# A minibinder for a helical face of a JAB domain protein

A tryptophan, with its broad indole ring, sits on a helix of the JAB domain-containing protein from Paenibacillus, close to an isoleucine and two tyrosines. This protein is the target for a 63-residue minibinder. All structures and binding outcomes here come from computation, and none is measured.

Target sequence: MLDSTAASTLSLSPQAYASIVSYCQSQLPNEACGLLASSVTSPSSTLSDNVPLAVDVALPIANVHPEPRHAFTFDPQAWINAYYFMMRTNQSLIGYFHSHPTTAPIPSLSDAAGLPQGTDPVMLIVSFAATQPQLSAYRLLSSAQTWFTLTVAITPEAPIK

Starting binder: DREEFLREALEALKKLYDSTGGNYSQAQVEALARLTAEDYGMDEEAVEEALRRFDEFVRRVEQ

This is the structural model for those sequences.
């Protein structure tokens, strides 16, 4: 049996981490949201088999929810533009992120309802409830309808081979 | 070329379907097809063919 550590860890490059936190902070007091992508994963067939949970690209998407301090809805056009950008640059969709301006980084009922079913999506939550941003990540397992907590790691770039 | 456009456009549209669980608007479907067509230099006839193939895909998976 393969080690489940790769499937239980979400790795963020320092650049992706910085851009996610910076964007989410810039949107306060509103919830921010967007896509998480990987430039190191094959576009389609590898993604459906054993996709590593490594994120090196974050694609912010405008939140167009009518109550944006408390919920998020992806702007449909911005979502399409971001998805097209991923396709053009050979990136693979890994998951989604959004922020909690004032509450802990724990998924709400509305967070689950906003995600596509049947794809076991990954969700990264950035919370500003504490003095420093707190990041938590989850995978929604459609077969169990439960959130599995993922370990969040920031993977430094290492130019040495 | 036209076949590469159709492959890429259909793949993008299928991903939209899978990513949203079918919860998208026709405007989003058309926008994605047209964005792809602009990048490939395709005309509206090619866009309509991509949309038709996507409609077939949706009908097949929703049977």
């Amino acid at each position: 049996m393969l080690d489940s550590t790769a499937a239980s860890t979400l790795s963020l490059s320092p650049q992706a981490y910085a851009s996610i936190v910076s964007y989410c902070q810039s949107q306060l007091p509103n919830e921010a949201c967007g896509l998480l992508a990987s430039s190191v994963t094959s576009p389609s067939s590898t993604l459906s088999d054993n996709v590593p949970l490594a994120v090196d690209v974050a694609l912010p998407i405008a939140n167009v929810h009518p109550e944006p301090r408390h919920a998020f809805t992806f702007d449909p056009q911005a979502w399409i533009n971001a998805y097209y950008f991923m396709m053009r640059t050979n990136q693979s969709l890994i998951g989604y992120f959004h922020s909690h301006p004032t509450t802990a980084p724990i998924p709400s009922l509305s967070d689950a309802a906003g995600l596509p079913q049947g794809t076991d999506p990954v969700m990264l939550i950035v919370s500003f409830a504490a003095t420093q941003p707190q990041l938590s990540a989850y995978r929604l397992l459609s077969s169990a309808q439960t959130w599995f907590t993922l370990t969040v790691a920031i993977t430094p770039e290492a130019p040495i081979k | 070329d036209r076949e590469e456009f159709l492959r890429e456009a259909l793949e993008a549209l299928k991903k939209l379907y899978d990513s949203t669980g079918g919860n998208y608007s026709q405007a989003q479907v058309e926008a994605l097809a047209r964005l792809t067509a602009e990048d490939y230099g395709m005309d509206e006839e090619a866009v309509e063919e991509a949309l038709r193939r996507f409609d077939e895909f949706v009908r097949r998976v929703e049977q």

Each candidate makes one or more replacements in the running best and is compared with it. The starting binder holds that role first, though the model cannot place it reliably on the target.

## Binder helices 1 and 2

The first candidate carries Q28R in helix 2, where the binder's Gln28 has no dependable contacts. By the model, it is less likely to bind, and the start is retained. Its placement is also uncertain, so contacts cannot explain the drop.

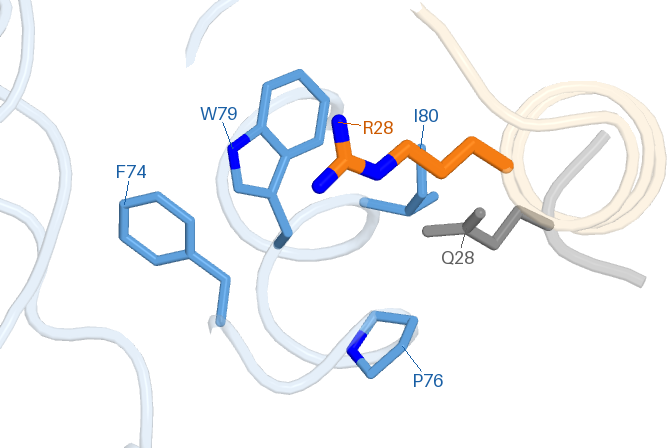
Q28R near target Phe74, Pro76, Trp79 and Ile80, with the old side chain gray, the new one orange and target residues blue. Throughout, dashed lines are the polar contacts of just the one model drawn; a bond that most other predictions lack is treated as absent in the text.

T20S+A31S puts a serine in each helix, at binder positions with no established partners. This candidate is predicted less likely to bind and is set aside. No convincing pose emerges, and the effects of the two serines cannot be separated.

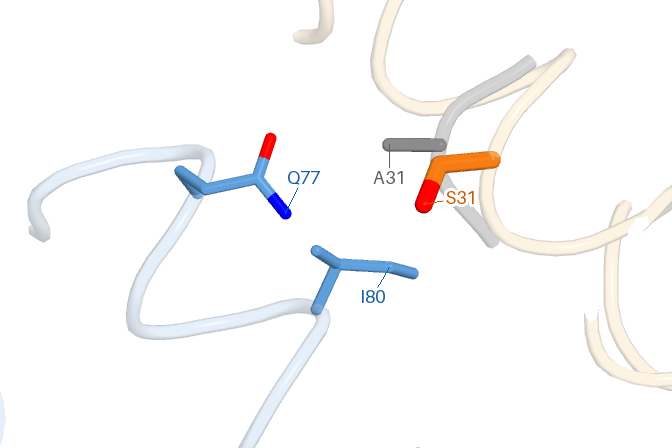
A31S beside target Gln77 and Ile80.

T20Y swaps the binder's Thr20, still without assigned contacts, for a large aromatic residue. The model rates binding less likely. With neither design docked reliably, the cause stays open.

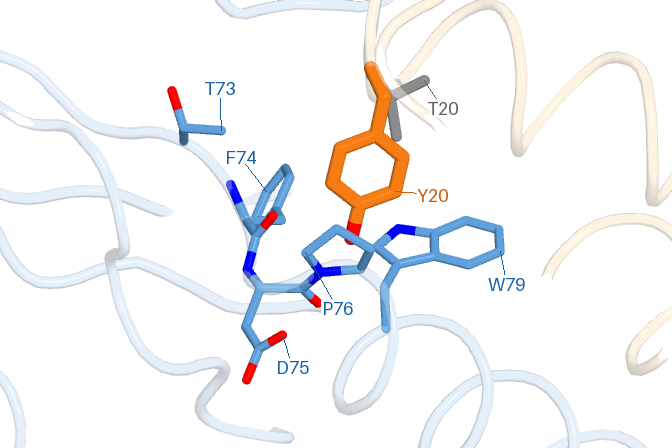
T20Y near target Phe74, Pro76 and Trp79, with the old binder laid onto the new pose.

D18V+L35I removes a charge from helix 1 and moves a side-chain branch in helix 2, where neither old residue has a known partner. The candidate is about as likely to bind as the start, by the model. Its position remains unresolved, and the start stays the running best.

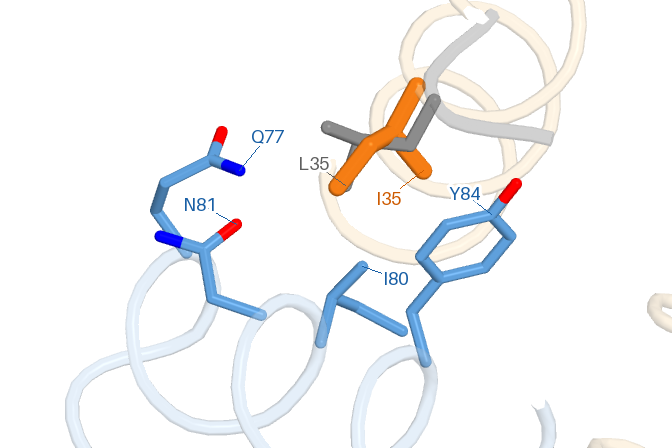
L35I among target Gln77, Ile80, Asn81 and Tyr84.

## Around target Tyr83 and Tyr84

K15R+T36V replaces the binder's Lys15 in helix 1 and Thr36 in helix 2, both without defined contacts. The model finds this candidate more likely to bind, and it becomes the running best. A credible pose now appears: the backbone of binder Arg15 hydrogen-bonds to target Tyr83, and binder Val36 rests against target Tyr84. Exchanging threonine's hydroxyl for a methyl plausibly suits the aromatic ring, but either replacement could account for the gain.

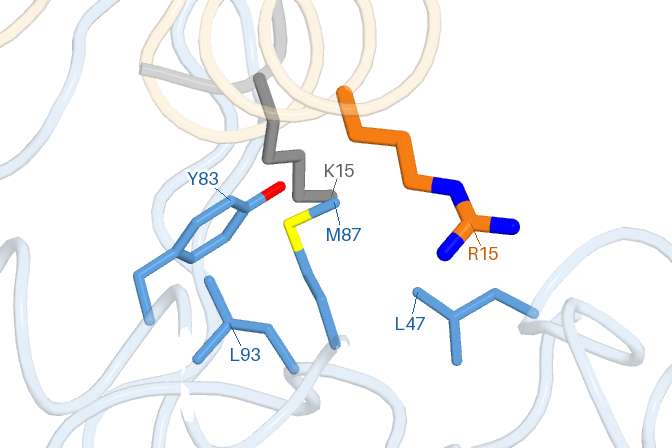
K15R near target Leu47, Tyr83, Met87 and Leu93.

G21P+V36A alters the binder's loop residue Gly21, which only grazes target Thr119, and shortens Val36, its contact with target Tyr84. Binding is computed to be less likely, so neither is kept. The pose becomes uncertain again. Proline may restrict the loop, alanine may be too short to cover the ring, or both.

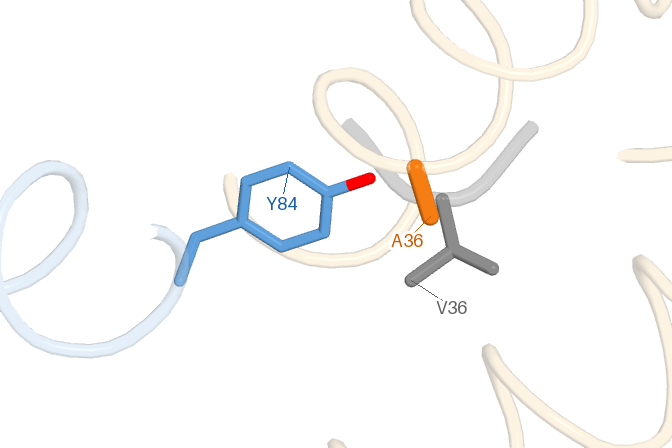
V36A beside target Tyr84.

L16T changes the binder's Leu16 in helix 1, which nestles among target Trp79, Ile80 and Tyr83. By the model, this candidate is far less likely to bind. It has no dependable placement. Threonine is shorter and more polar, and probably cannot fill the hydrophobic patch that leucine occupies.

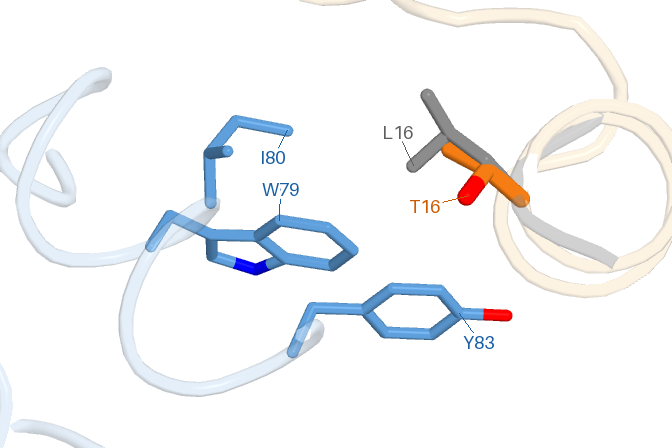
L16T with target Trp79, Ile80 and Tyr83, the variant laid onto the earlier design's pose.

V36S changes only the binder's Val36, which leans on target Tyr84. The result is predicted less likely to bind, and valine stays. Serine still touches the tyrosine, so the nature of the contact seems to matter: a small hydroxyl side chain offers the ring less nonpolar surface than valine does.

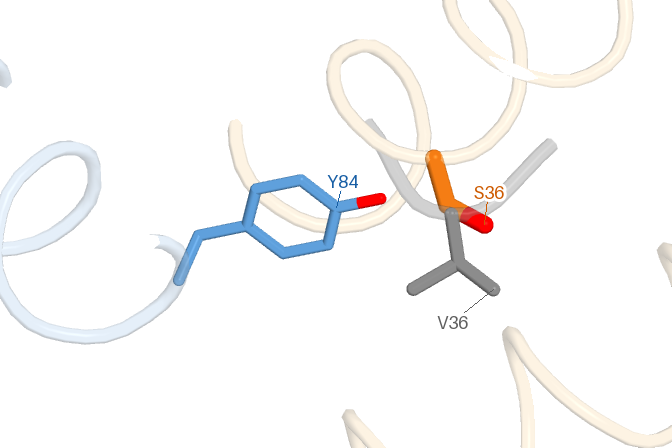
V36S beside target Tyr84.

## Binder helix 2 along the target helix

Q28E turns an amide into a carboxylate. The binder's Gln28 lies against target Pro76 and Ile80 and hydrogen-bonds to the backbone of that proline. The candidate is more likely to bind, by the model, and takes over as the running best. Binder Glu28 gives up the backbone bond, keeps the packing, and now both touches and hydrogen-bonds to target Trp79. A carboxylate is a good acceptor for the indole NH, although the added packing could also explain the gain.

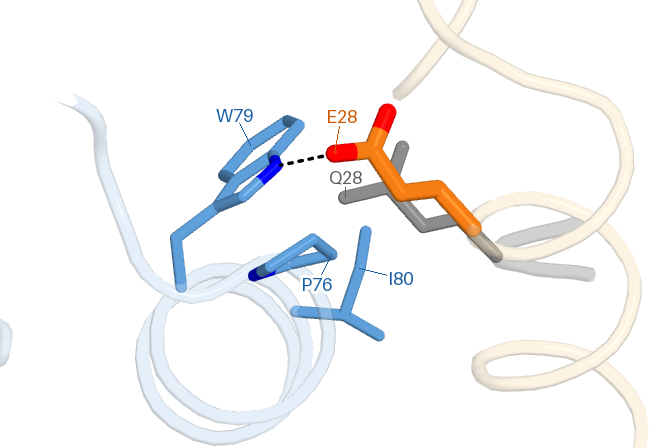
Q28E with target Pro76, Trp79 and Ile80.

E28K reverses the charge of the binder's Glu28, the partner of target Pro76, Trp79 and Ile80. Modelled binding becomes far less likely, and glutamate is retained. The lysine variant cannot be placed with confidence. Together with the earlier Q28R, this suggests that a long, positively charged side chain fits poorly here.

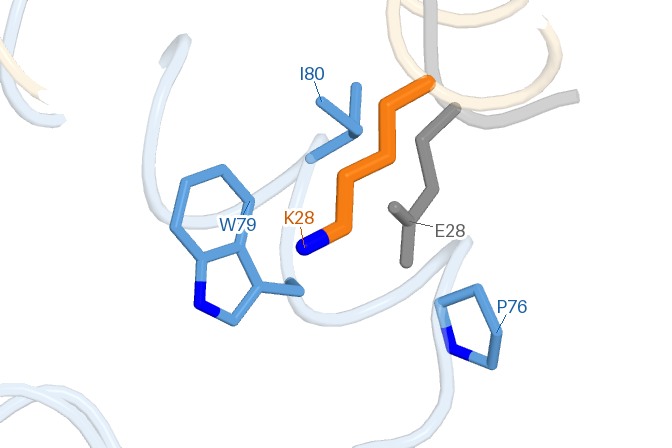
E28K with target Pro76, Trp79 and Ile80.

L35F+V36F installs neighbouring phenylalanines. Binder Leu35 spans target Ile80, Asn81 and Tyr84, and binder Val36 meets the same tyrosine. The model judges the pair far less likely to bind, and it is discarded. No reliable pose remains. The rings may crowd the space between the binder and target helices, though neither can be blamed individually.

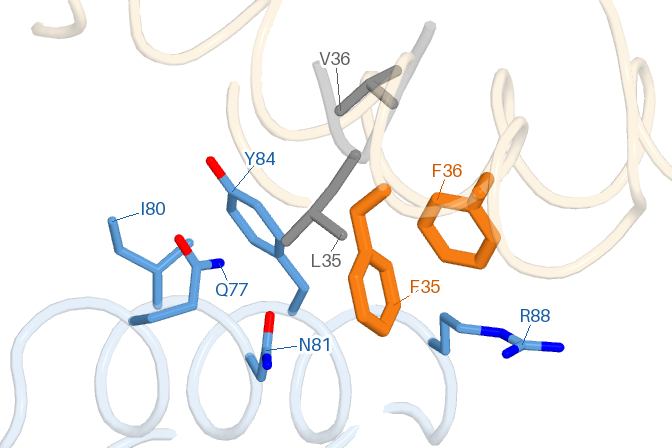
L35F+V36F facing target Gln77, Ile80, Asn81, Tyr84 and Arg88.

## The Tyr83 and Pro76 sides of the target site

R15D+S19D adds two acids to helix 1. Binder Arg15 touches target Pro43 and Met87 and bonds through its backbone to target Tyr83, while binder Ser19 both touches and hydrogen-bonds to that tyrosine. The pair is predicted more likely to bind and is carried forward. Binder Asp15 keeps only the backbone bond, and Asp19 makes the same kinds of contact as serine. A charged acceptor may suit the tyrosine hydroxyl better, but the contacts alone do not explain the gain or assign it to either replacement.

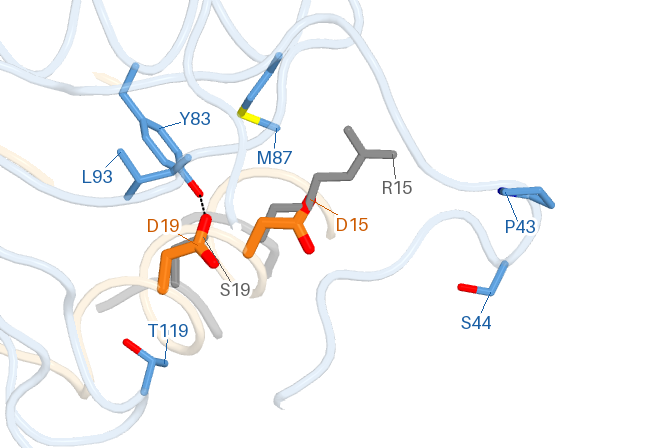
R15D+S19D near target Pro43, Tyr83, Met87 and Thr119.

A31I enlarges the binder's Ala31 in helix 2, which reaches only target Ile80. By the model, binding is more likely, making this the running best. Binder Ile31 extends to target Pro76 and Gln77 as well, and the backbone of binder Gly21 gains a hydrogen bond to the backbone of target Gln117. The larger nonpolar side chain probably covers surface that alanine leaves open.

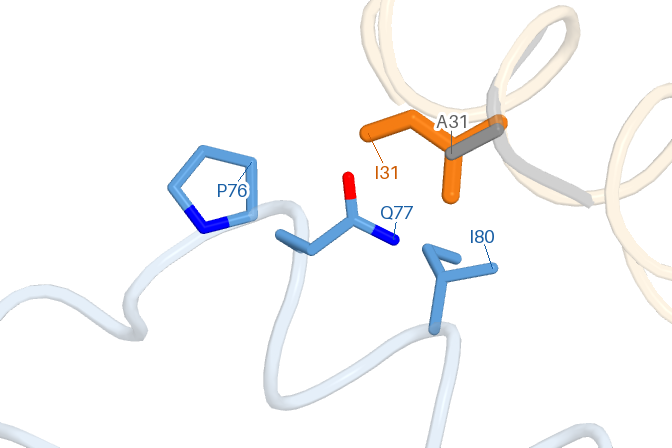
A31I with target Pro76, Gln77 and Ile80.

E28M puts an uncharged side chain in place of the binder's Glu28, which contacts target Pro76, Trp79 and Ile80 and hydrogen-bonds to the indole. The computed likelihood of binding is about unchanged, so glutamate stays. Methionine lies against target Trp79 and Ile80 without the hydrogen bond. The binder also loses its Gly21 backbone bond and the contact between its Leu35 and target Asn81. The indole bond therefore looks dispensable, perhaps because nonpolar packing on the tryptophan can serve equally well.

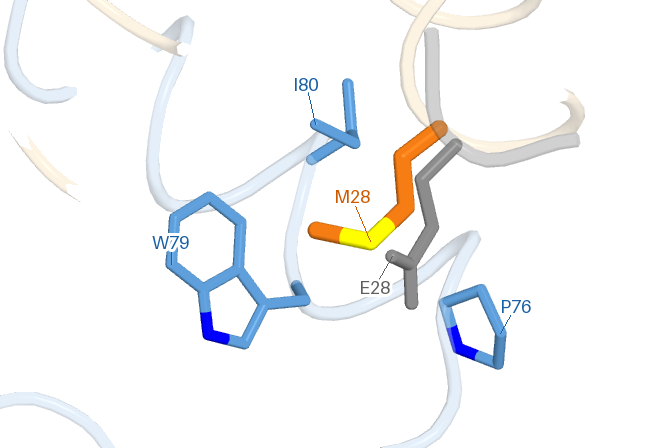
E28M with target Pro76, Trp79 and Ile80.

## Binder helix 1 and the target's loops

D15R returns arginine to binder position 15, where aspartate now touches target Met87 and keeps its backbone bond to target Tyr83. The model makes this candidate more likely to bind, and it becomes the running best. Arginine preserves those contacts and adds a hydrogen bond to the backbone of target Gln91, although binder Thr20 loses contact with target Trp79 and the binder's Gly21 bond disappears. Arginine's reach and donor groups probably help. The result also suggests that S19D drove the earlier paired gain.

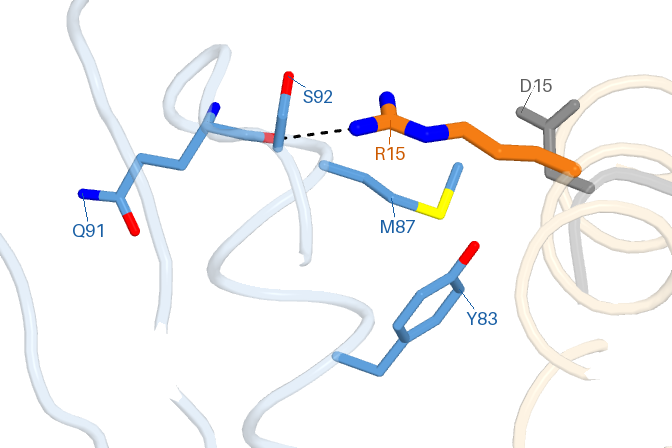
D15R near target Tyr83, Met87, Gln91 and Ser92.

T20Y comes up again, now with the binder's Thr20 resting on target Pro116. The candidate is less likely to bind, by the model, and is not kept. The new tyrosine touches target Trp79, Tyr83 and Pro116 and hydrogen-bonds to target Tyr96. However, binder Leu16 loses target Ile80, and binder Glu28 loses target Pro76. The bulky ring may win its own contacts by shifting the rest of the interface.

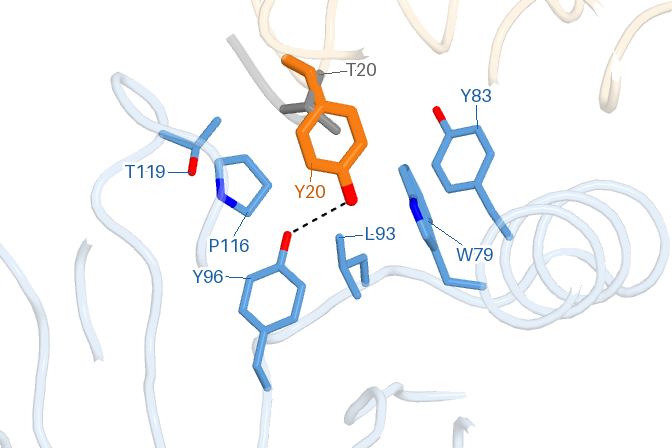
T20Y among target Trp79, Tyr83, Tyr96 and Pro116.

## The whole interface

The best design overall is the one produced by D15R. It differs from the start by K15R+S19D+Q28E+A31I+T36V, has a confidently modelled interface, and is predicted far more likely to bind.

Final binder: DREEFLREALEALKRLYDDTGGNYSQAEVEILARLVAEDYGMDEEAVEEALRRFDEFVRRVEQ

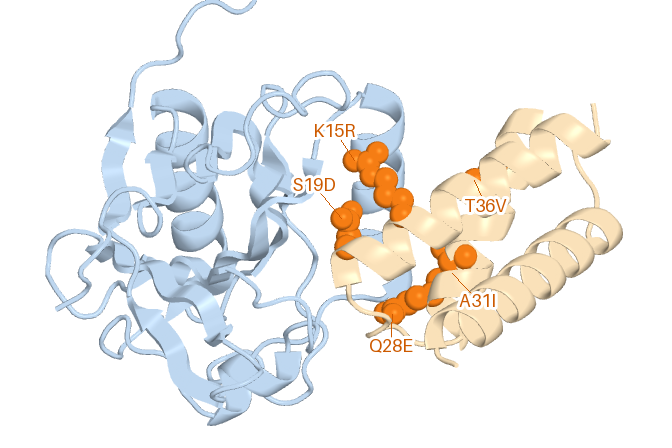
The final complex, with the target pale blue, the binder pale orange and side chains that differ from the start as orange spheres.

The predictions favor a binder that covers target Trp79, Ile80, Tyr83 and Tyr84 with medium-sized aliphatic side chains. Single replacements support leucine at binder position 16, isoleucine at 31 and valine at 36. Binder Leu32 and Leu35 complete this surface, though neither is varied alone.

Around that core, the model prefers arginine at binder position 15, reaching the backbone of target Gln91, and probably aspartate at 19, beside target Tyr83. Binder position 28 takes glutamate or methionine, both of which lie against target Trp79. Other modelled contacts remain untested: binder Ala12 with target Met87, binder Asn23 with target Leu115 and Pro116, and binder Asp39 with target Tyr84 and, through a salt bridge, Arg88.

On the binder, the predictions argue against positive charge at 28, small polar residues at 16 or 36, tyrosine at 20, and paired phenylalanines at 35 and 36. They favor added bulk where it extends the packing along the target helix without displacing the contacts already there.